Student: The target is an HTH domain-containing protein from Duodenibacillus, possibly just one domain of it, and the binder is a nanobody.

Target: MPRTGKAELVRLSFRILAAVDAEFLTRHELADRFGVSPQIVGRQIRFLRDSMGVRMKTVTGYGYEVAEWGILDREKFLMWVADTDTETVKAAKN

Starting design: EVQLVESGGGVVQPGGSLRLSCVASRIPLHRLIMAWYRQTPGNQRDWLATIINPSRIEYADSVKGRFTVSRDNAKNTVYLQMNSLRPEDTALYYCRDEKNKYWGQGTLVTVSS

The predicted pose of the binder on its target:
Amino acid sequence: MPRTGKAELVRLSFRILAAVDAEFLTRHELADRFGVSPQIVGRQIRFLRDSMGVRMKTVTGYGYEVAEWGILDREKFLMWVADTDTETVKAAKN
Amino acid sequence: EVQLVESGGGVVQPGGSLRLSCVASRIPLHRLIMAWYRQTPGNQRDWLATIINPSRIEYADSVKGRFTVSRDNAKNTVYLQMNSLRPEDTALYYCRDEKNKYWGQGTLVTVSS
């Protein structure tokens, strides 16, 4: 049986996506925020691209930006994340 | 396609304070990388500060400790709080969207007795 469940990996990918939508973050800043390696962050970014068509681009020196949302509806995704996973959406802001 | 409008410039005595505002339009502020620059006649624009995200704000050494950048996403506005002003701070102050490389028109700050 897998040590890290697919649900846990998908949840992490959604946390990363919500964080990148909310502010400019580098791979290392994402890794630090979620307590994972930059390599694991990279895998989740590839998962979002390959499985859902979510494309991120690097703004050199500043971090990631969501370029395409693929099969996801941004507004519905953010509402869902706010309701079920508050860690990414509750980033200390205003 | 972003529009930037600076305001809050004026005449102030040495040692005084002034707060500049930069209102962005058409693009939400959290999707912008906002910076402040200033320019004196005959010189290049000097970088002063950049806000990348709430945890990553950078300042030029010349203004660190005297100038503070902040933002208010609800008003789509970035601020430059300038304290302990000196005559050499006299300049035209610009905000810039570093991602898209757009400039505002500038607001004049004069520090004079």

How does the nanobody sit?

Tutor: Everything said here about structures and outcomes is computed, not measured. Numbering runs sequentially along each chain. In CDR1, H30 rests against target A22, and I33 against target F24 and Y62. In CDR2, I52 also meets Y62, while N53 lies along target E23 and hydrogen-bonds to F24's backbone. Binder R56 leans on Y62, forms a salt bridge with target E29 and hydrogen-bonds to the target backbone at G61 and Y62. In CDR3, K99 touches target F24 and V59 and pairs with E65.

Student: What do N53->R and K99->Y together do to the strength of the complex?

Tutor: They are predicted to weaken it. The mutant cannot be placed reliably, so its contacts are unknown. Tyrosine lacks the charge K99 offers target E65, and arginine is much longer than N53, but either mutation could be responsible. Neither is kept.

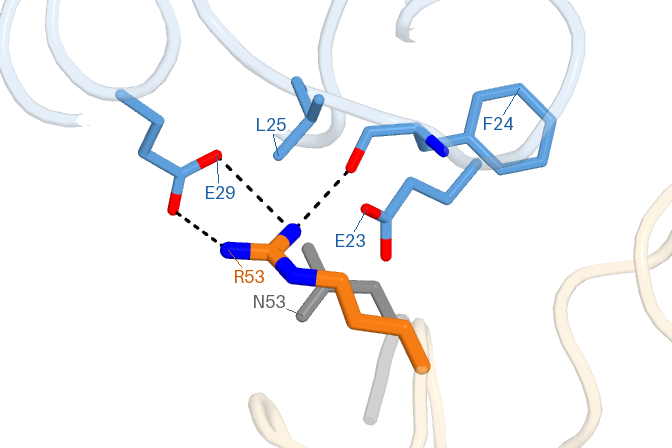
N53->R near target E23, F24, L25 and E29, with the old side chain gray, the new one orange and target residues blue. Here and below, any dashes link polar atoms that lie close in one sampled model; the text follows the consensus of the predictions, so the two can differ.

Student: P54->S: good idea or bad idea for binding?

Tutor: Good idea; predicted affinity rises. Proline only grazes target E23, whereas serine hydrogen-bonds to it, including through the backbone. Serine has a hydroxyl and a backbone NH, both missing in proline, which plausibly suits this acidic neighbor. This becomes the best design so far.

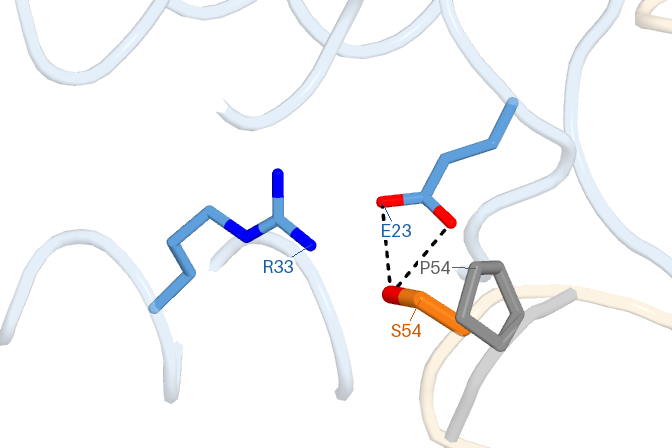
P54->S with target E23 and R33.

Student: Verdict on N100->Y?

Tutor: Neutral, by prediction. Neither side chain at this CDR3 position makes lasting contact with the target, though neighboring K99 loses touch with target V59. We keep N100.

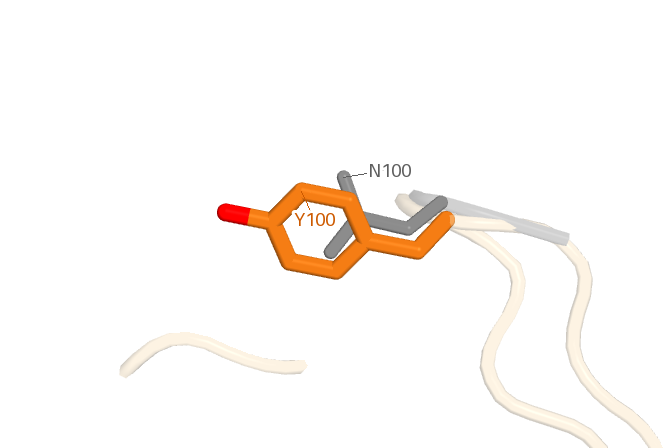
N100->Y, with no target residue close enough to draw.

Student: Is K99->R bad news for binding?

Tutor: No, good news: modelled binding rises. Arginine retains the salt bridge to target E65, although it gives up lysine's contacts with F24 and V59 and approaches the positive target K57. Its broad guanidinium group may pair better with E65, but the contacts alone don't explain the gain. R99 is carried forward.

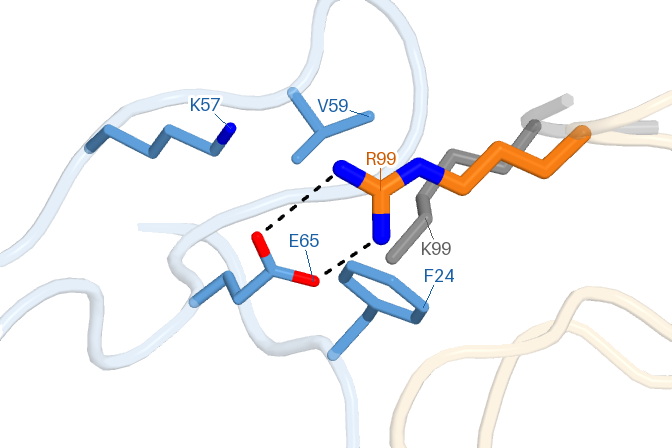
K99->R with target F24, K57, V59 and E65.

Student: How would you tag the H30->R mutant: better, worse or tie?

Tutor: Better, in the predictions. Histidine rests against target A22; arginine lies along D21 instead, forming a salt bridge and a hydrogen bond to its backbone. Reaching that acid apparently outweighs approaching the positive target R74. R30 joins the best design so far.

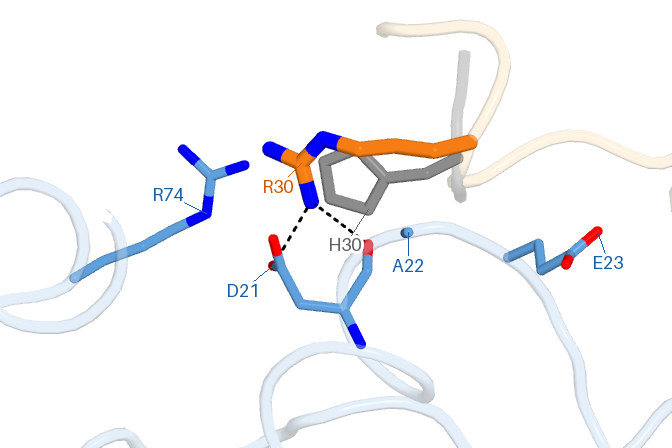
H30->R with target D21, A22, E23 and R74.

Student: What does N53->D do to the complex?

Tutor: It is expected to weaken it greatly, and no dependable binding arrangement emerges. N53 by now hydrogen-bonds to target E29 as well as F24's backbone. Aspartate is similar in size, but cannot donate those bonds and would put negative charge between target E23 and E29, a likely cause. N53 stays.

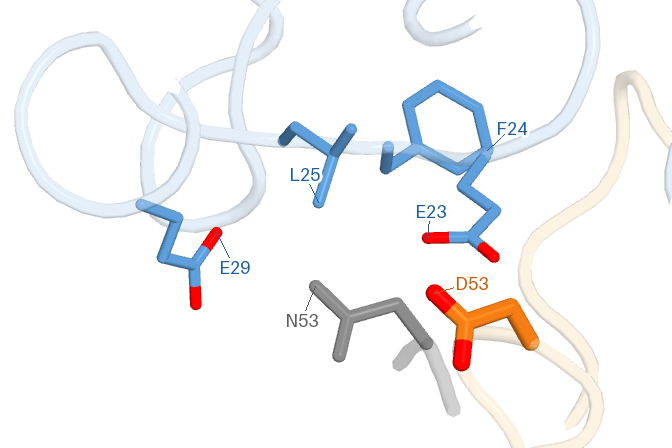
N53->D with target E23, F24, L25 and E29.

Student: S55->T with N100->Y: good idea or bad?

Tutor: Good idea; computed affinity rises. In CDR2, S55 has no persistent target contact and threonine only brushes target E29. Position 100 still has none, so the contacts explain little. N100->Y alone was neutral in an earlier design, but without S55->T alone we cannot assign credit. Both are carried forward.

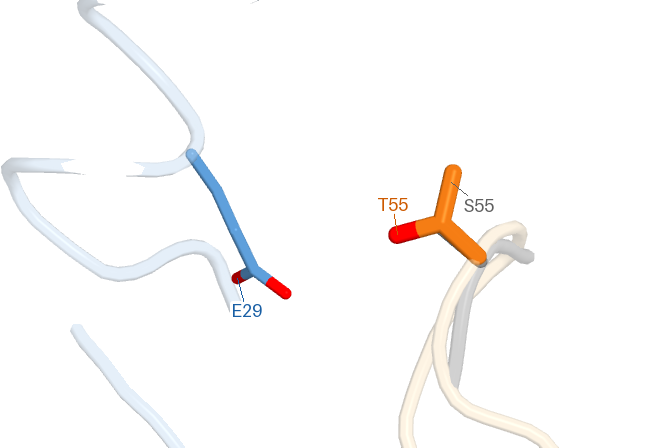
S55->T with target E29.

Student: Verdict on R56->N?

Tutor: Predicted to be detrimental. Arginine pairs with target E29, lies against E29 and Y62, and bonds to the backbone of G61 and Y62. Asparagine, short and uncharged, just skims E29, presumably unable to span the site. We keep R56.

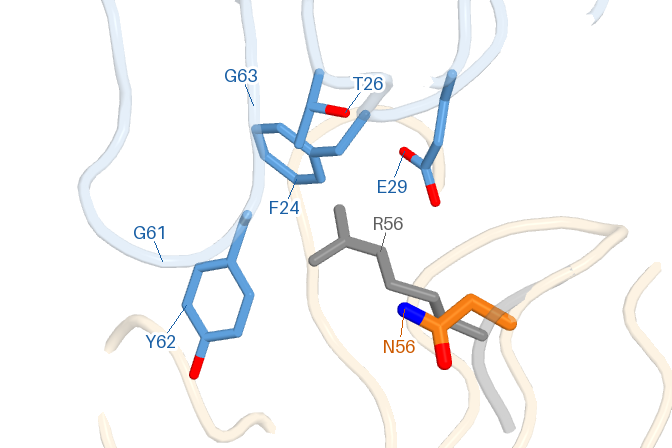
R56->N with target F24, E29, G61 and Y62.

Student: Is N53->R on its own bad news?

Tutor: Yes, predicted binding suffers badly. Locally it looks attractive: arginine keeps the contacts with target E23 and F24's backbone, adds L25 and forms a salt bridge with E29. Binder R99 also reaches target V59. But binder R56 loses its hold on E29 and its bond to G61's backbone. The two arginines seem to compete for one acid, so N53 stays.

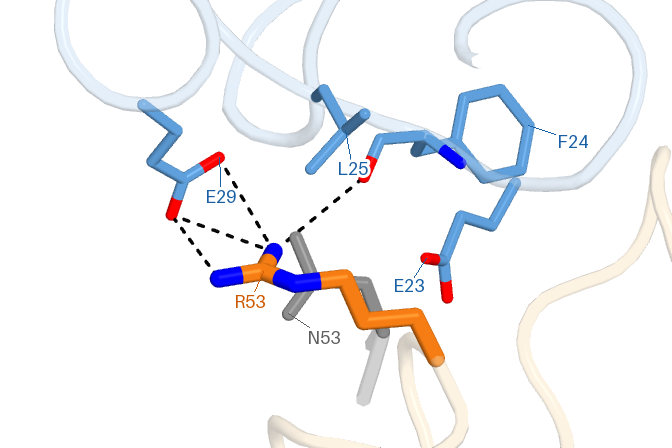
N53->R with target E23, F24, L25 and E29.

Student: Better, worse or tie for N53->D, now that T55 and Y100 are present?

Tutor: Far worse, by prediction, and again the binder's placement is uncertain. Asparagine's amide can donate hydrogen bonds to target E29 and F24's backbone, while a carboxylate would probably be repelled here. The mutation is dropped.

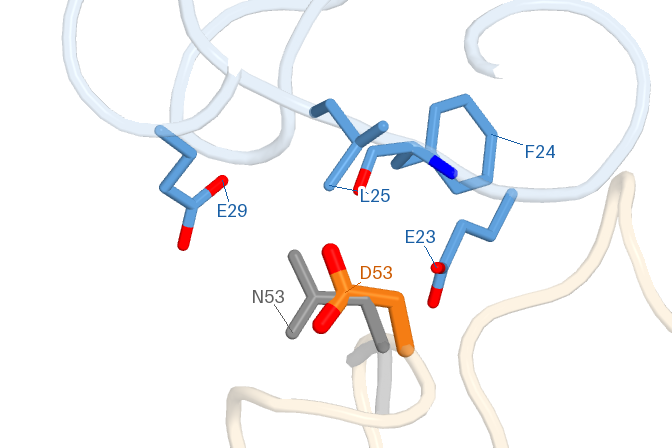
N53->D laid onto the earlier design's pose, with target E23, F24, L25 and E29.

Student: What does I33->L do to the strength of the complex?

Tutor: It weakens it in the model. Isoleucine touches both target F24 and Y62, while leucine reaches only Y62, and closer contact between binder R30 and target D21 doesn't compensate. The side chains are equally large, so the position of the branch probably matters. I33 stays.

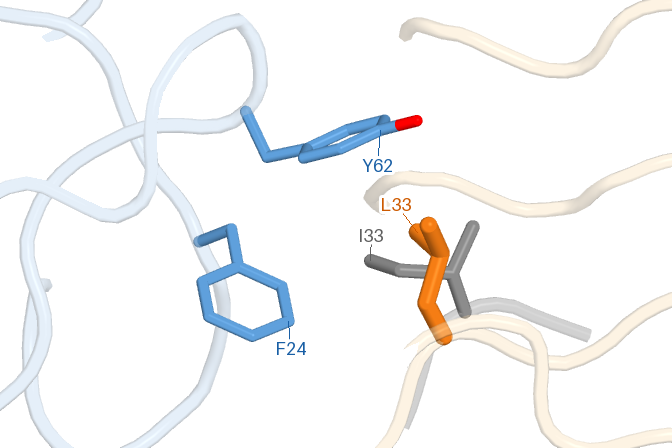
I33->L with target F24 and Y62.

Student: I52->V: good idea or bad?

Tutor: Neither, really. Predicted binding holds steady. Valine still rests against target Y62, suggesting that isoleucine's extra carbon is dispensable. With no gain, the best design so far keeps I52.

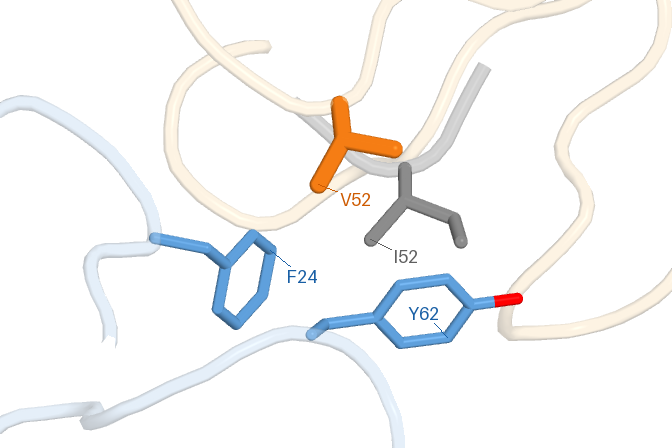
I52->V with target F24 and Y62.

Student: Verdict on R56->Y?

Tutor: Strongly detrimental, as computed. Tyrosine makes only glancing contact with target E29, losing the salt bridge, the contact with Y62 and the backbone bonds to G61 and Y62. A rigid, neutral ring seems a poor substitute for a flexible, charged hydrogen-bond donor. R56 remains.

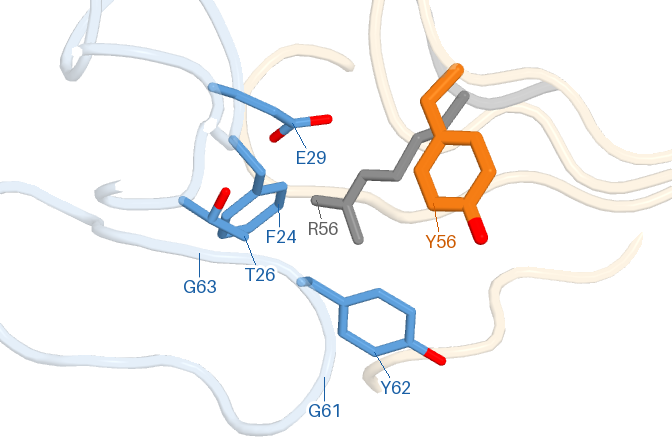
R56->Y with target F24, E29, G61 and Y62.

Student: Is L32->W bad news for binding?

Tutor: Yes, binding is expected to suffer. Both side chains at this CDR1 position only graze target F24, so the contacts don't explain the loss. Tryptophan's bulk might disturb the binder's loop, but that is a guess. We keep L32.

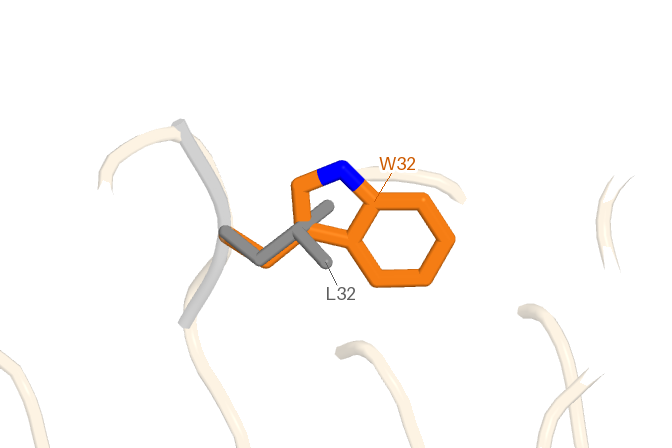
L32->W, with no target residue close enough to draw.

Student: And your tag for R30->K with S54->Y?

Tutor: Far worse, in the predictions. Lysine keeps arginine's bonds to target D21, adds contact with A22 and remains near R74. Tyrosine keeps the backbone hydrogen bond to target E23 but loses serine's other bond to it. That loss or the ring's bulk may matter, though neither mutation is isolated. Both are dropped.

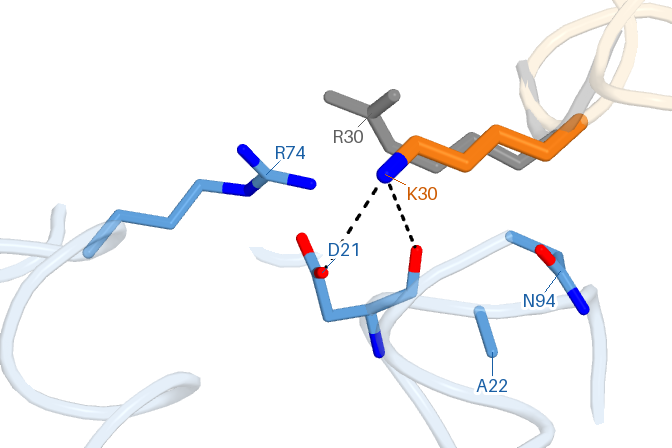
R30->K with target D21, A22 and R74.

Student: What does R56->K do to the complex?

Tutor: It weakens the modelled complex. Lysine preserves the salt bridge to target E29, but not the close packing against E29 and Y62 or the backbone bonds to G61 and Y62. Binder R30 also loses its bond to target D21's backbone. Charge alone appears insufficient, so R56 stays.

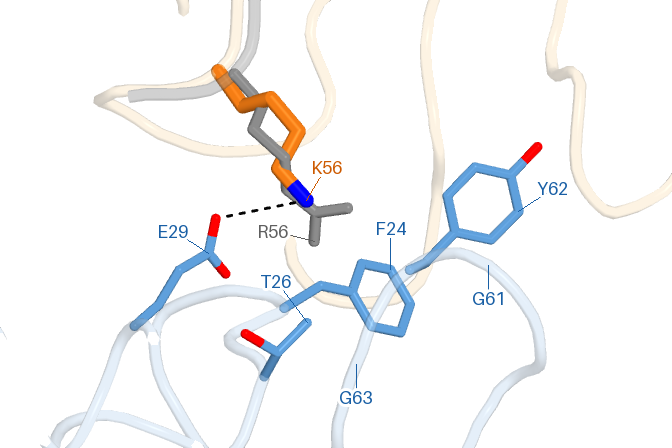
R56->K with target F24, E29, G61 and Y62.

Student: R30->K with S54->R: good idea or bad?

Tutor: Bad idea; predicted binding drops. K30 again holds target D21 and touches A22. R54 keeps the backbone bond to target E23, lies against it and trades serine's other hydrogen bond for a salt bridge, but it also approaches the positive target R33. With K30 in both, arginine does less harm than tyrosine at 54, though lysine's own share is unknown. Neither mutation is kept.

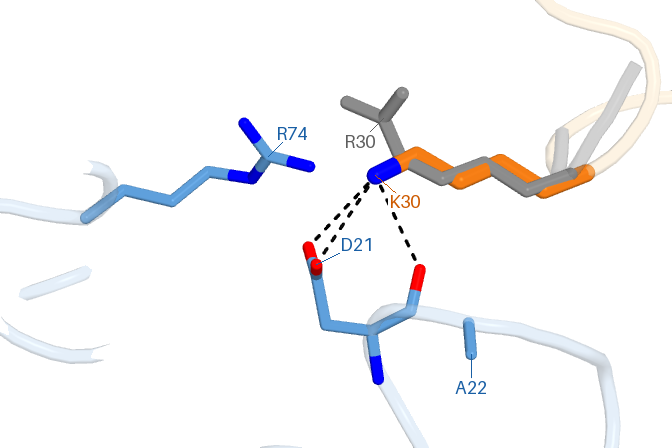
R30->K with target D21, A22 and R74.

Student: Which design comes out best overall?

Tutor: The one carrying H30->R, P54->S, S55->T, K99->R and N100->Y. It is predicted to bind far better than the start, with a confidently modelled interface. In it, binder R31 also pairs with target E65, framework R71 pairs with target E23, and R99 touches target F24.

Final design: EVQLVESGGGVVQPGGSLRLSCVASRIPLRRLIMAWYRQTPGNQRDWLATIINSTRIEYADSVKGRFTVSRDNAKNTVYLQMNSLRPEDTALYYCRDERYKYWGQGTLVTVSS

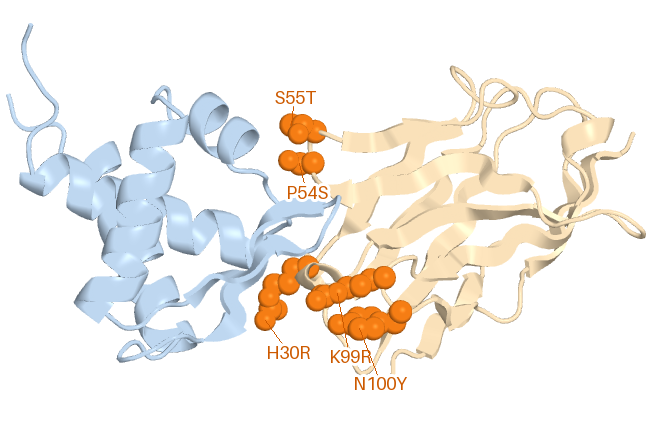
The whole final complex, with the target pale blue, the binder pale orange and side chains that differ from the start as orange spheres.

Student: So what does this target want from a binder?

Tutor: The predictions favor hydrophobic contact with target F24 and Y62, surrounded by well-placed partners for the acids D21, E23, E29 and E65. On the binder, that means isoleucine at 33, isoleucine or valine at 52, and arginine at 30 and 99 for D21 and E65. CDR2 looks especially demanding: a neutral hydrogen-bond donor, asparagine, at 53; a small serine at 54 for E23; and arginine at 56 to join E29 to the target backbone at G61 and Y62. T55 and Y100 help as a pair, for unclear reasons.

The predictions disfavor aspartate or arginine at 53, asparagine, tyrosine or even lysine at 56, leucine at 33 and tryptophan at 32. Large residues at 54 also fare poorly, at least alongside K30. A new salt bridge is no guarantee of a gain, particularly when it displaces a neighbor that already holds the target.